The target was a cupredoxin domain-containing protein from Moheibacter.

Target sequence: MKNLFLALTFVFTIVSCGSDQKDSTTEKPSTTASEAPKTSNVLDIKGTDDMKFDKTSFTVKSGEEITLNFTNAGVLPLETMGHNVVVLEKGADVQTFATASAKAKETNYISDLYITDIIAQTKLLGPGESETIKFTLKEPGEYTFICTFPGHWIQMKGIITAI

Starting binder sequence: DEEAEAFIEDIKAYLENFEEYLEKAEKIIDDEELIKRAEDAIIVAKKYIKSFELAKKQGYDPEEIYEVLKEIKEVLEKILEELKEKVKESQ

Structure prediction before any mutation:
């Protein structure tokens, strides 16, 4: 029978017309800054009913305030599929912290035993809920973030790289 | 470990019976919220069963997931009682 091949060829012709576009007066020094590594201190993270974060790697500038916007994008109940974000100190023992926290139902799964490992945390969010937290990572390095609802940290973890 | 795996098989069987009952009950009762809670509990249980199996396959200790599944089974049992009460009231 007929095979219909739709060959859609997008030819994006980069005609570099020599641009003698003179930019008057106000020079934008941004040209040099555009060569720097891309960072953003605004972090948008969603947790899902599949026990996942939608983004697990961020790069921020150390010493500057971070705004972390967390949304539980799921529809399942708080009591069985709640999510939080807990940002841990550099070098924290993630498994030890998460395992202790999983037993702390009375505090919505935040362990009192390792409280000095916590840089920042959201509340445990139910479906459709959001929270914004603000914090600063003073030193360059890699900082782990997890969900502490029991068992979630296995799949729900990521890294904030401060440079 | 051996207890947790036996429980996983038990809750899978429980879910099949629960789903069969729910299918019959929803034709009889007129309580959309209860039906939704029942449906959500089934979905939650299946996601944690999958998570348990995945954790084991990846070499993690699934104890935390097993504990959640025990609580979910209790939730399912309570919902089943509510379903049975509503069916009785509707007949």
């Amino acid at each position: 029978m007929k095979n219909l091949f739709l060959a859609l060829t997008f030819v994006f012709t980069i005609v570099s017309c020599g641009s003698d576009q003179k930019d008057s007066t106000t020079e934008k020094p941004s040209t040099t800054a555009s060569e720097a590594p891309k960072t953003s201190n605004v972090l948008d993270i969603k947790g899902t009913d599949d026990m996942k974060f939608d983004k697990t790697s961020f790069t921020v500038k150390s010493g500057e305030e971070i705004t972390l916007n967390f949304t539980n994008a799921g529809v399942l109940p708080l009591e069985t599929m709640g999510h939080n974000v807990v940002v841990l100190e550099k070098g924290a023992d993630v498994q030890t912290f998460a395992t202790a926290s999983a037993k702390a139902k009375e505090t919505n799964y935040i362990s009192d035993l390792y409280i000095t490992d916590i840089i920042a945390q959201t509340k445990l969010l139910g479906p459709g809920e959001s929270e914004t937290i603000k914090f600063t990572l003073k030193e360059p390095g890699e900082y782990t973030f997890i969900c502490t609802f029991p068992g979630h940290w296995i799949q729900m973890k990521g890294i904030i790289t401060a440079i | 470990d051996e207890e947790a795996e036996a429980f996983i098989e038990d809750i899978k069987a429980y879910l099949e019976n629960f789903e069969e009952y729910l299918e019959k009950a929803e034709k009889i009762i007129d309580d959309e919220e209860l039906i939704k809670r029942a449906e959500d509990a089934i979905i939650v249980a299946k996601k944690y069963i999958k998570s348990f199996e995945l954790a084991k396959k990846q070499g993690y200790d699934p104890e935390e997931i097993y504990e959640v599944l025990k609580e979910i089974k209790e939730v399912l049992e309570k919902i089943l009682e509510e379903l049975k009460e509503k069916v009785k009231e509707s007949q």

Every structure, and every verdict on whether binding rose, fell or held, was computed rather than measured.

## Variant 1

Gln58→Gly + Glu64→Lys was predicted to destabilize the complex severely. In the starting binder, Gln58 on helix 2 only grazed the target's Ile154. Glu64, on helix 3, rested against the target's Ala102 and hydrogen-bonded to Thr99 and the Gly151 backbone. The variant could not be placed on the target reliably, so we had no new contacts to read. Reversing the charge may have disrupted those bonds, and glycine may have loosened the helix. The starting design remained the incumbent, our best so far.

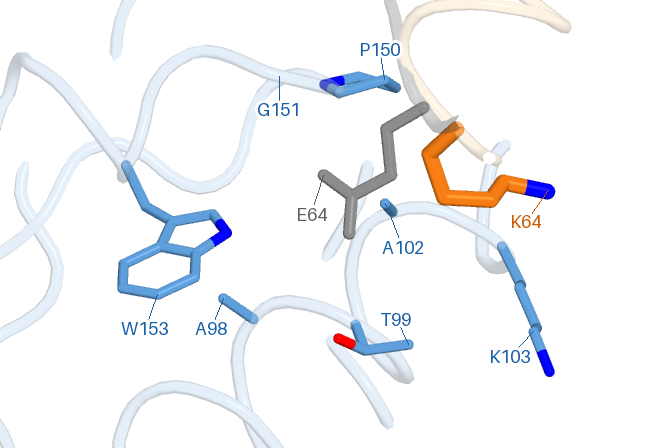
Glu64→Lys, with the old side chain in gray, the new one in orange and target residues, including Thr99, Ala102 and Gly151, in blue. These views use one predicted model apiece and draw its polar contacts as dashes; only those that persist from model to model count as bonds in the text.

## Variant 2

Given Ala41→Tyr + Asp61→Ser, the model expected improved binding. Neither original residue had kept in contact with the target. Now Tyr41, on helix 2, lay against the target's Thr80, while Ser61, in a loop, brushed Ile154. The binder's Ile65 also reached Ile154, and its Tyr48 traded a hydrogen bond to the target's Thr80 backbone for one to the Pro150 backbone. The larger ring plausibly covered surface that alanine could not reach, though we could not divide the credit. Both substitutions were carried forward.

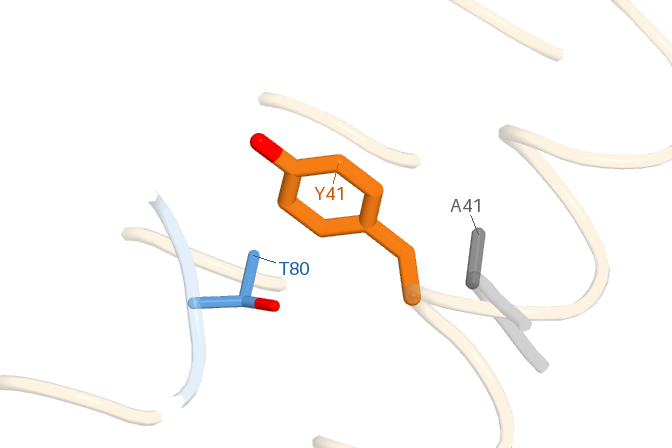
Ala41→Tyr beside the target's Thr80.

## Variant 3

There was reason to expect that Ser51→Leu + Glu64→Val made binding stronger. On helix 2, Ser51 had hydrogen-bonded to the target's Gln155, whereas leucine nestled among Met51, Gly151, Ile154 and Gln155. Glu64 gave up hydrogen bonds to the target's Gly151 backbone and Trp153, and valine settled against Ala102 and Pro150. Both patches are largely nonpolar, so burying them may have more than repaid the lost bonds. This variant became the incumbent, with both substitutions retained.

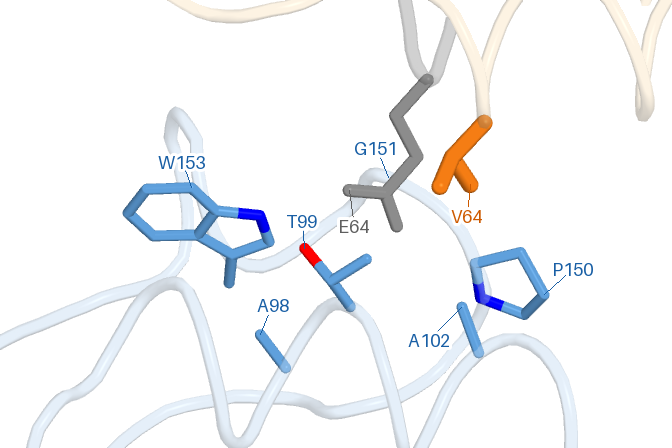
Glu64→Val near the target's Ala102, Pro150, Gly151 and Trp153.

## Variant 4

With Tyr41→Leu + Tyr48→Asp, the binder was predicted to hold the target less firmly. Leu41 scarcely reached the target's Thr80. Tyr48, on helix 2, had leaned on the target's Met51 and hydrogen-bonded to His152 and the Pro150 backbone; aspartate kept only a faint contact with Met51. A short, charged side chain probably could not replace both the ring and its hydroxyl, although the loss at position 41 may have contributed. The incumbent stayed.

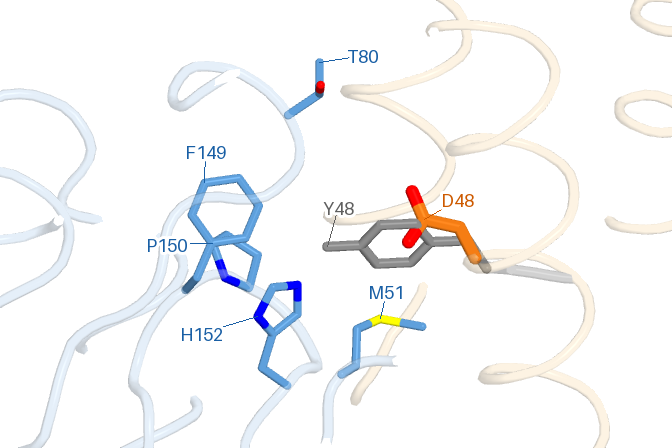
Tyr48→Asp near the target's Met51, Pro150 and His152.

## Variant 5

Following Asp10→Glu + Lys47→Val, predicted affinity stayed near the incumbent's. Position 10, on helix 1, lay outside the interface. Lys47, on helix 2, had formed a salt bridge with the target's Asp50 and touched Asp49 and Leu76. Valine instead sat against Asp50, Met51 and Met81. Either the salt bridge was worth little or the methionine contacts compensated for it. Neither substitution was kept.

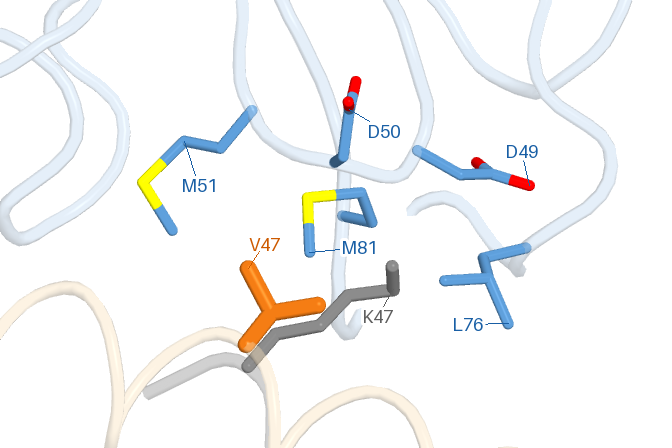
Lys47→Val near the target's Asp50, Met51 and Met81.

## Variant 6

Tyr41→His + Val44→Asn destabilized the modelled complex. His41 lost the contact with the target's Thr80 and only skimmed Pro77. Asn44, on helix 2, kept valine's neighbours on the target, Leu76, Thr80 and Met81, and added a hydrogen bond to Thr80. That bond may not have repaid the cost of taking an amide out of water and setting it beside leucine and methionine, or the smaller ring at 41 may have been responsible. We retained the incumbent.

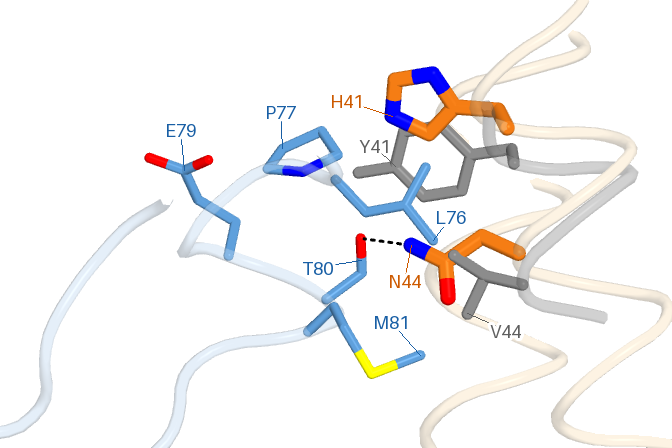
Val44→Asn and Tyr41→His near the target's Leu76, Pro77, Thr80 and Met81.

## Variant 7

Given Ile11→Leu + Lys47→Val, the model expected essentially unaltered binding. Position 11, on helix 1, did not engage the target with either side chain. Val47 again exchanged the salt bridge for close contact with the target's Asp50, Met51 and Met81. Seeing this with a different partner substitution strengthened the case that lysine was replaceable. The incumbent stood.

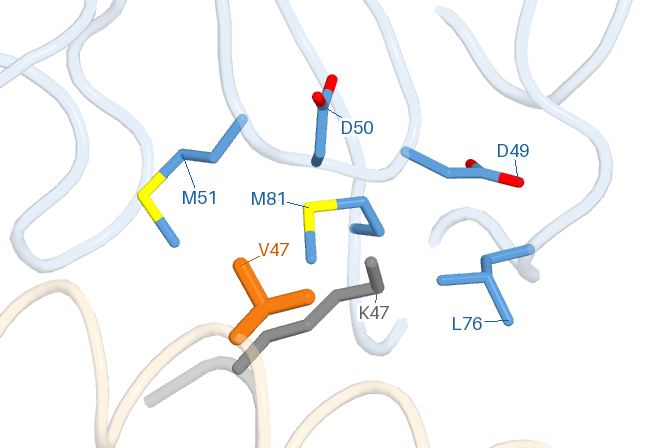
Lys47→Val among the target's Asp49, Asp50, Met51, Leu76 and Met81.

## Variant 8

There was reason to expect that Asp10→Glu + Lys84→Gln made binding neither stronger nor weaker. These positions, on helices 1 and 3, had no lasting contact with the target before or after. Lengthening an acid and removing a positive charge apparently mattered little there, and neither change was adopted.

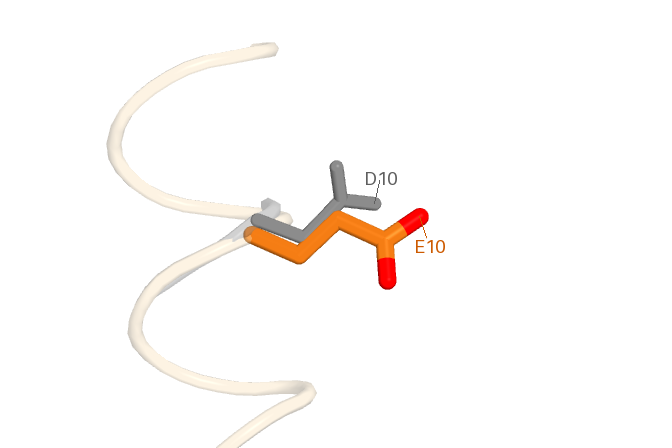
Asp10→Glu, with no target residue close enough to be drawn.

## Variant 9

With Tyr41→Lys + Leu51→Asn, the binder's predicted hold on the target weakened. Lys41 still lay against the target's Thr80. Asn51 stayed beside Met51 and Ile154 and made hydrogen bonds to the Gly151 backbone and Gln155. Elsewhere, the binder's Ile43 and Lys47 lost the target's Leu76, and its Asp40 lost Pro77. The new bonds may have failed to offset that loosening and the loss of the tyrosine ring, but we could not single out either substitution. Both were dropped.

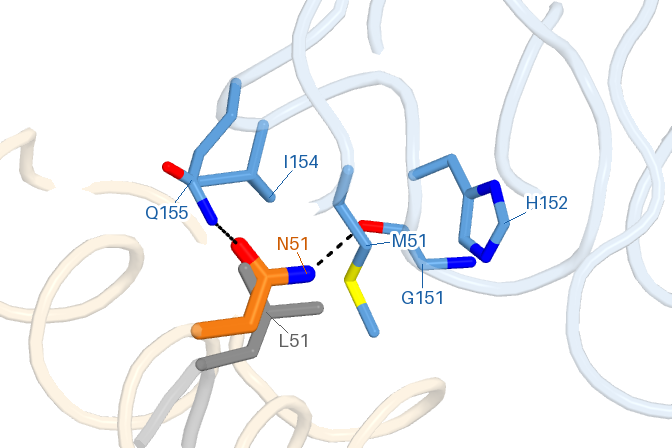
Leu51→Asn near the target's Met51, Gly151, Ile154 and Gln155.

## Variant 10

Computed affinity was maintained following Asn17→Glu + Glu39→Lys. Position 17 on helix 1 and position 39 on helix 2 both remained clear of the target, which probably explained why their charges could change so freely. The incumbent was unchanged.

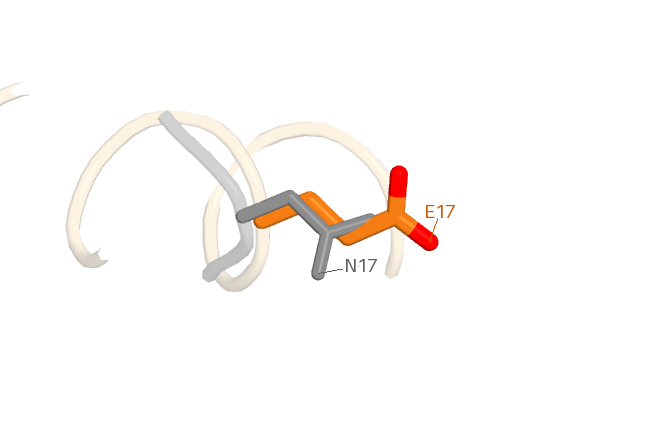
Asn17→Glu, with no target residue near enough to appear.

## Variant 11

Asp40→Trp + Tyr60→Asn left the predicted stability of the complex about the same. On helix 2, tryptophan met the same target residues as aspartate had, Leu76 and Pro77. In the loop, Asn60 kept tyrosine's contact with the target's Ile154 but lost Trp153 and a hydrogen bond to Lys157. The binder's Leu54 and Ala55 meanwhile gained contact with Ile154. Gains may have balanced losses, or both positions may simply have been tolerant. Neither substitution went forward.

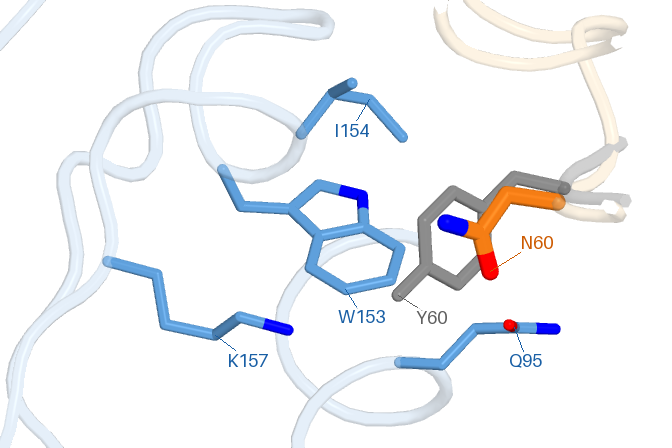
Tyr60→Asn near the target's Trp153, Ile154 and Lys157.

## Variant 12

Given Ile43→Val + Lys47→Glu, the model expected binding much like the incumbent's. Val43, on helix 2, still reached the target's Leu76. Glu47 lost the salt bridge and the contacts with Asp49 and Leu76, yet stayed beside the target's Asp50. We might have expected neighbouring acids to repel, so the result suggested that charge counted for little here, perhaps because water screened it. The incumbent remained.

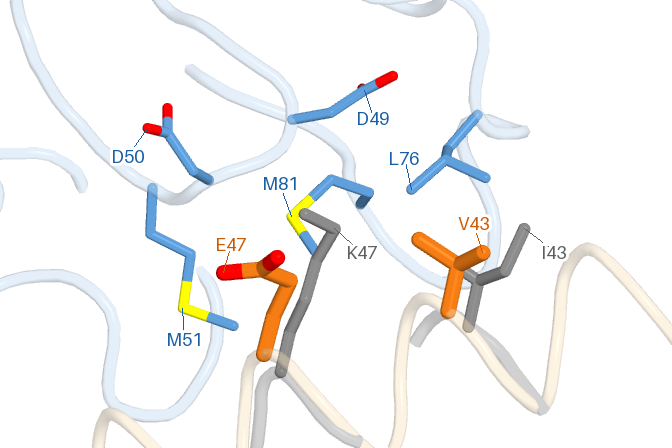
Lys47→Glu and Ile43→Val near the target's Asp49, Asp50 and Leu76.

## Variant 13

There was reason to expect that Lys47→Trp + Val64→Trp made binding far weaker. Trp47 lay against the target's Asp49 and Asp50, with no salt bridge. Trp64 left valine's spot at Ala102 and Pro150 and met Thr99 and Lys103 instead. Since position 47 had accepted other residues, the likelier explanation was that tryptophan was too large for position 64, though its bulk could have hurt at both sites. Both substitutions were discarded.

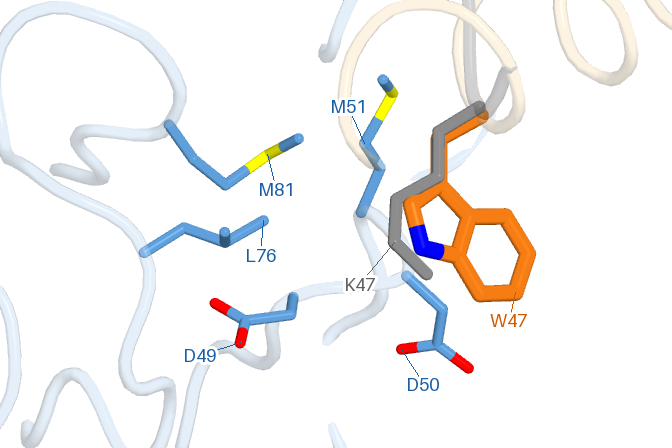
Lys47→Trp near the target's Asp49 and Asp50.

## Variant 14

With Tyr48→Glu + Tyr60→Val, the modelled binder held the target much less firmly. Glu48 made only glancing contact with the target's Met51, Pro150 and His152, and tyrosine's hydrogen bonds were gone. Val60 kept Trp153 and Ile154 but lost the bond to Lys157. A salt bridge also appeared between the binder's Glu71 and the target's Lys105. Because Tyr60 had been replaced before without a net predicted cost, suspicion fell mainly on the acid at 48. We kept the incumbent.

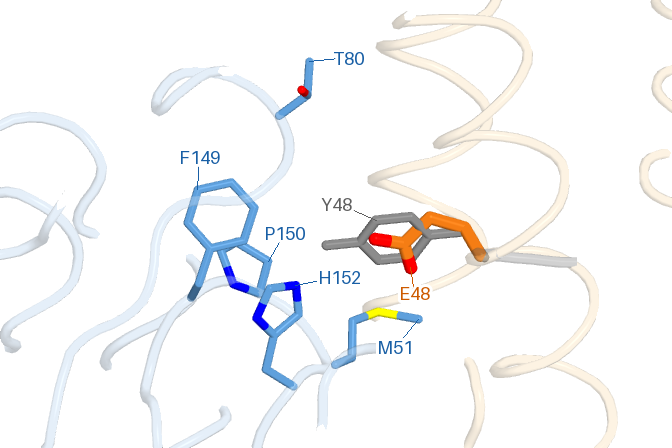
Tyr48→Glu near the target's Met51, Pro150 and His152.

## Variant 15

Predicted affinity held steady following Leu54→Ile + Ser90→Ala. On helix 2, isoleucine rested against the target's Gln155 just as leucine had, consistent with their similar size and chemistry. Position 90, at the end of helix 3, stayed out of contact. Neither substitution was retained.

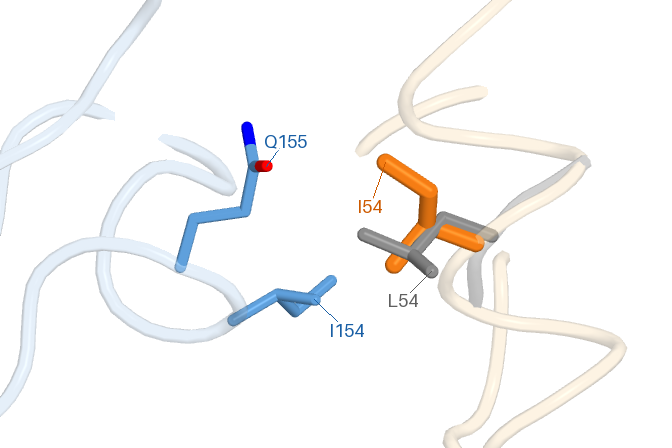
Leu54→Ile beside the target's Ile154 and Gln155.

## Variant 16

Glu39→Lys + Glu53→Lys was predicted to leave the complex essentially as stable as before. Both positions belonged to helix 2, which supplied much of the interface, but neither engaged the target. That probably explained how both charges could be reversed with so little effect. The incumbent stayed in place.

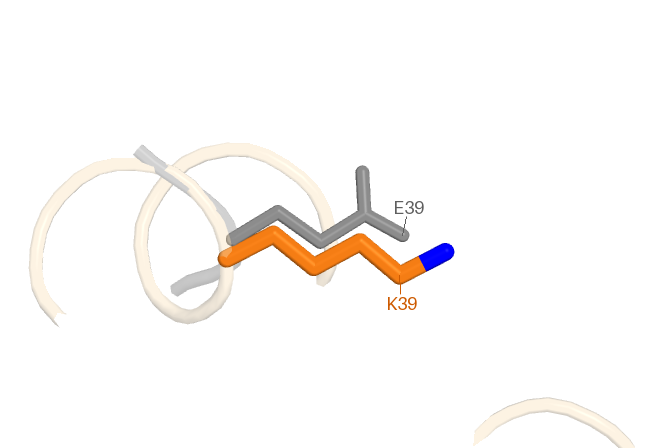
Glu39→Lys, with no target residue within drawing distance.

## Variant 17

Given Lys47→Glu + Leu51→Lys, the model expected little change in binding. Glu47 again sat by the target's Asp50. Lys51 lost leucine's contacts with Gly151 and Ile154, but stayed against Met51 and hydrogen-bonded to Gln155 and the Asp50 backbone. Lysine's long hydrocarbon stem may have partly stood in for leucine while its tip found polar partners, something the shorter asparagine would manage less well. Neither substitution was adopted.

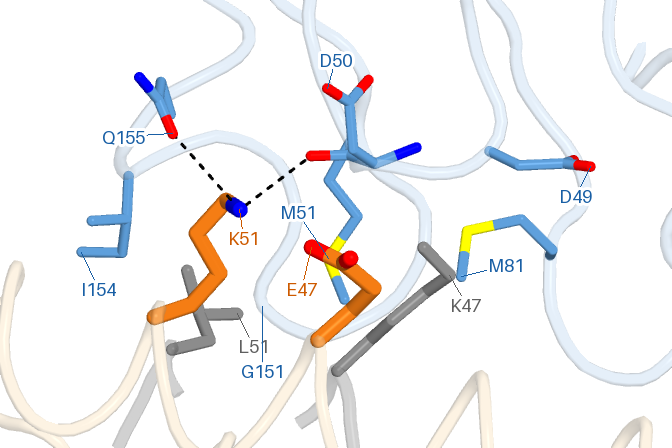
Leu51→Lys and Lys47→Glu near the target's Asp50, Met51 and Gln155.

## The resulting design

The best design overall was variant 3, carrying Ala41→Tyr + Ser51→Leu + Asp61→Ser + Glu64→Val. It was predicted to bind far better than the starting design, with a confidently modelled interface.

Final binder sequence: DEEAEAFIEDIKAYLENFEEYLEKAEKIIDDEELIKRAEDYIIVAKKYIKLFELAKKQGYSPEVIYEVLKEIKEVLEKILEELKEKVKESQ

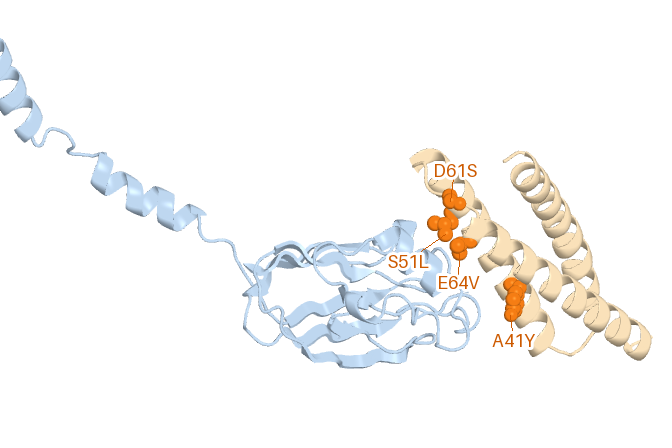
The whole final complex, with the target in pale blue, the binder in pale orange and side chains that differ from the start as orange spheres.

## What this target wanted

Since substitutions always came in pairs, each preference was an inference. On binder helix 2, the predictions favored tyrosine at 48, its ring against the target's Met51 and its hydroxyl within reach of His152 and the Pro150 backbone. They also favored tyrosine at 41, over the target's Thr80, and nonpolar valine at 44, against Leu76, Thr80 and Met81. Position 51 seemed to need enough hydrocarbon to cover the target's Met51, which leucine or lysine could supply. On helix 3, compact valine at 64 suited the target's Ala102 and Pro150, while the binder's Ile65 and loop residue Tyr60 covered Ile154.

Binder positions 40, 43, 47, 54 and 60 touched the target but tolerated some replacement, and even the salt bridge from Lys47 appeared dispensable. Changes confined to positions outside the interface made little predicted difference.

The predictions argued against acids at 48, lysine or tryptophan at 64, asparagine at 44 or 51, and leucine, histidine or lysine at 41. Overall, they favored well-fitted side chains covering the target's nonpolar patches over extra hydrogen bonds or sheer bulk.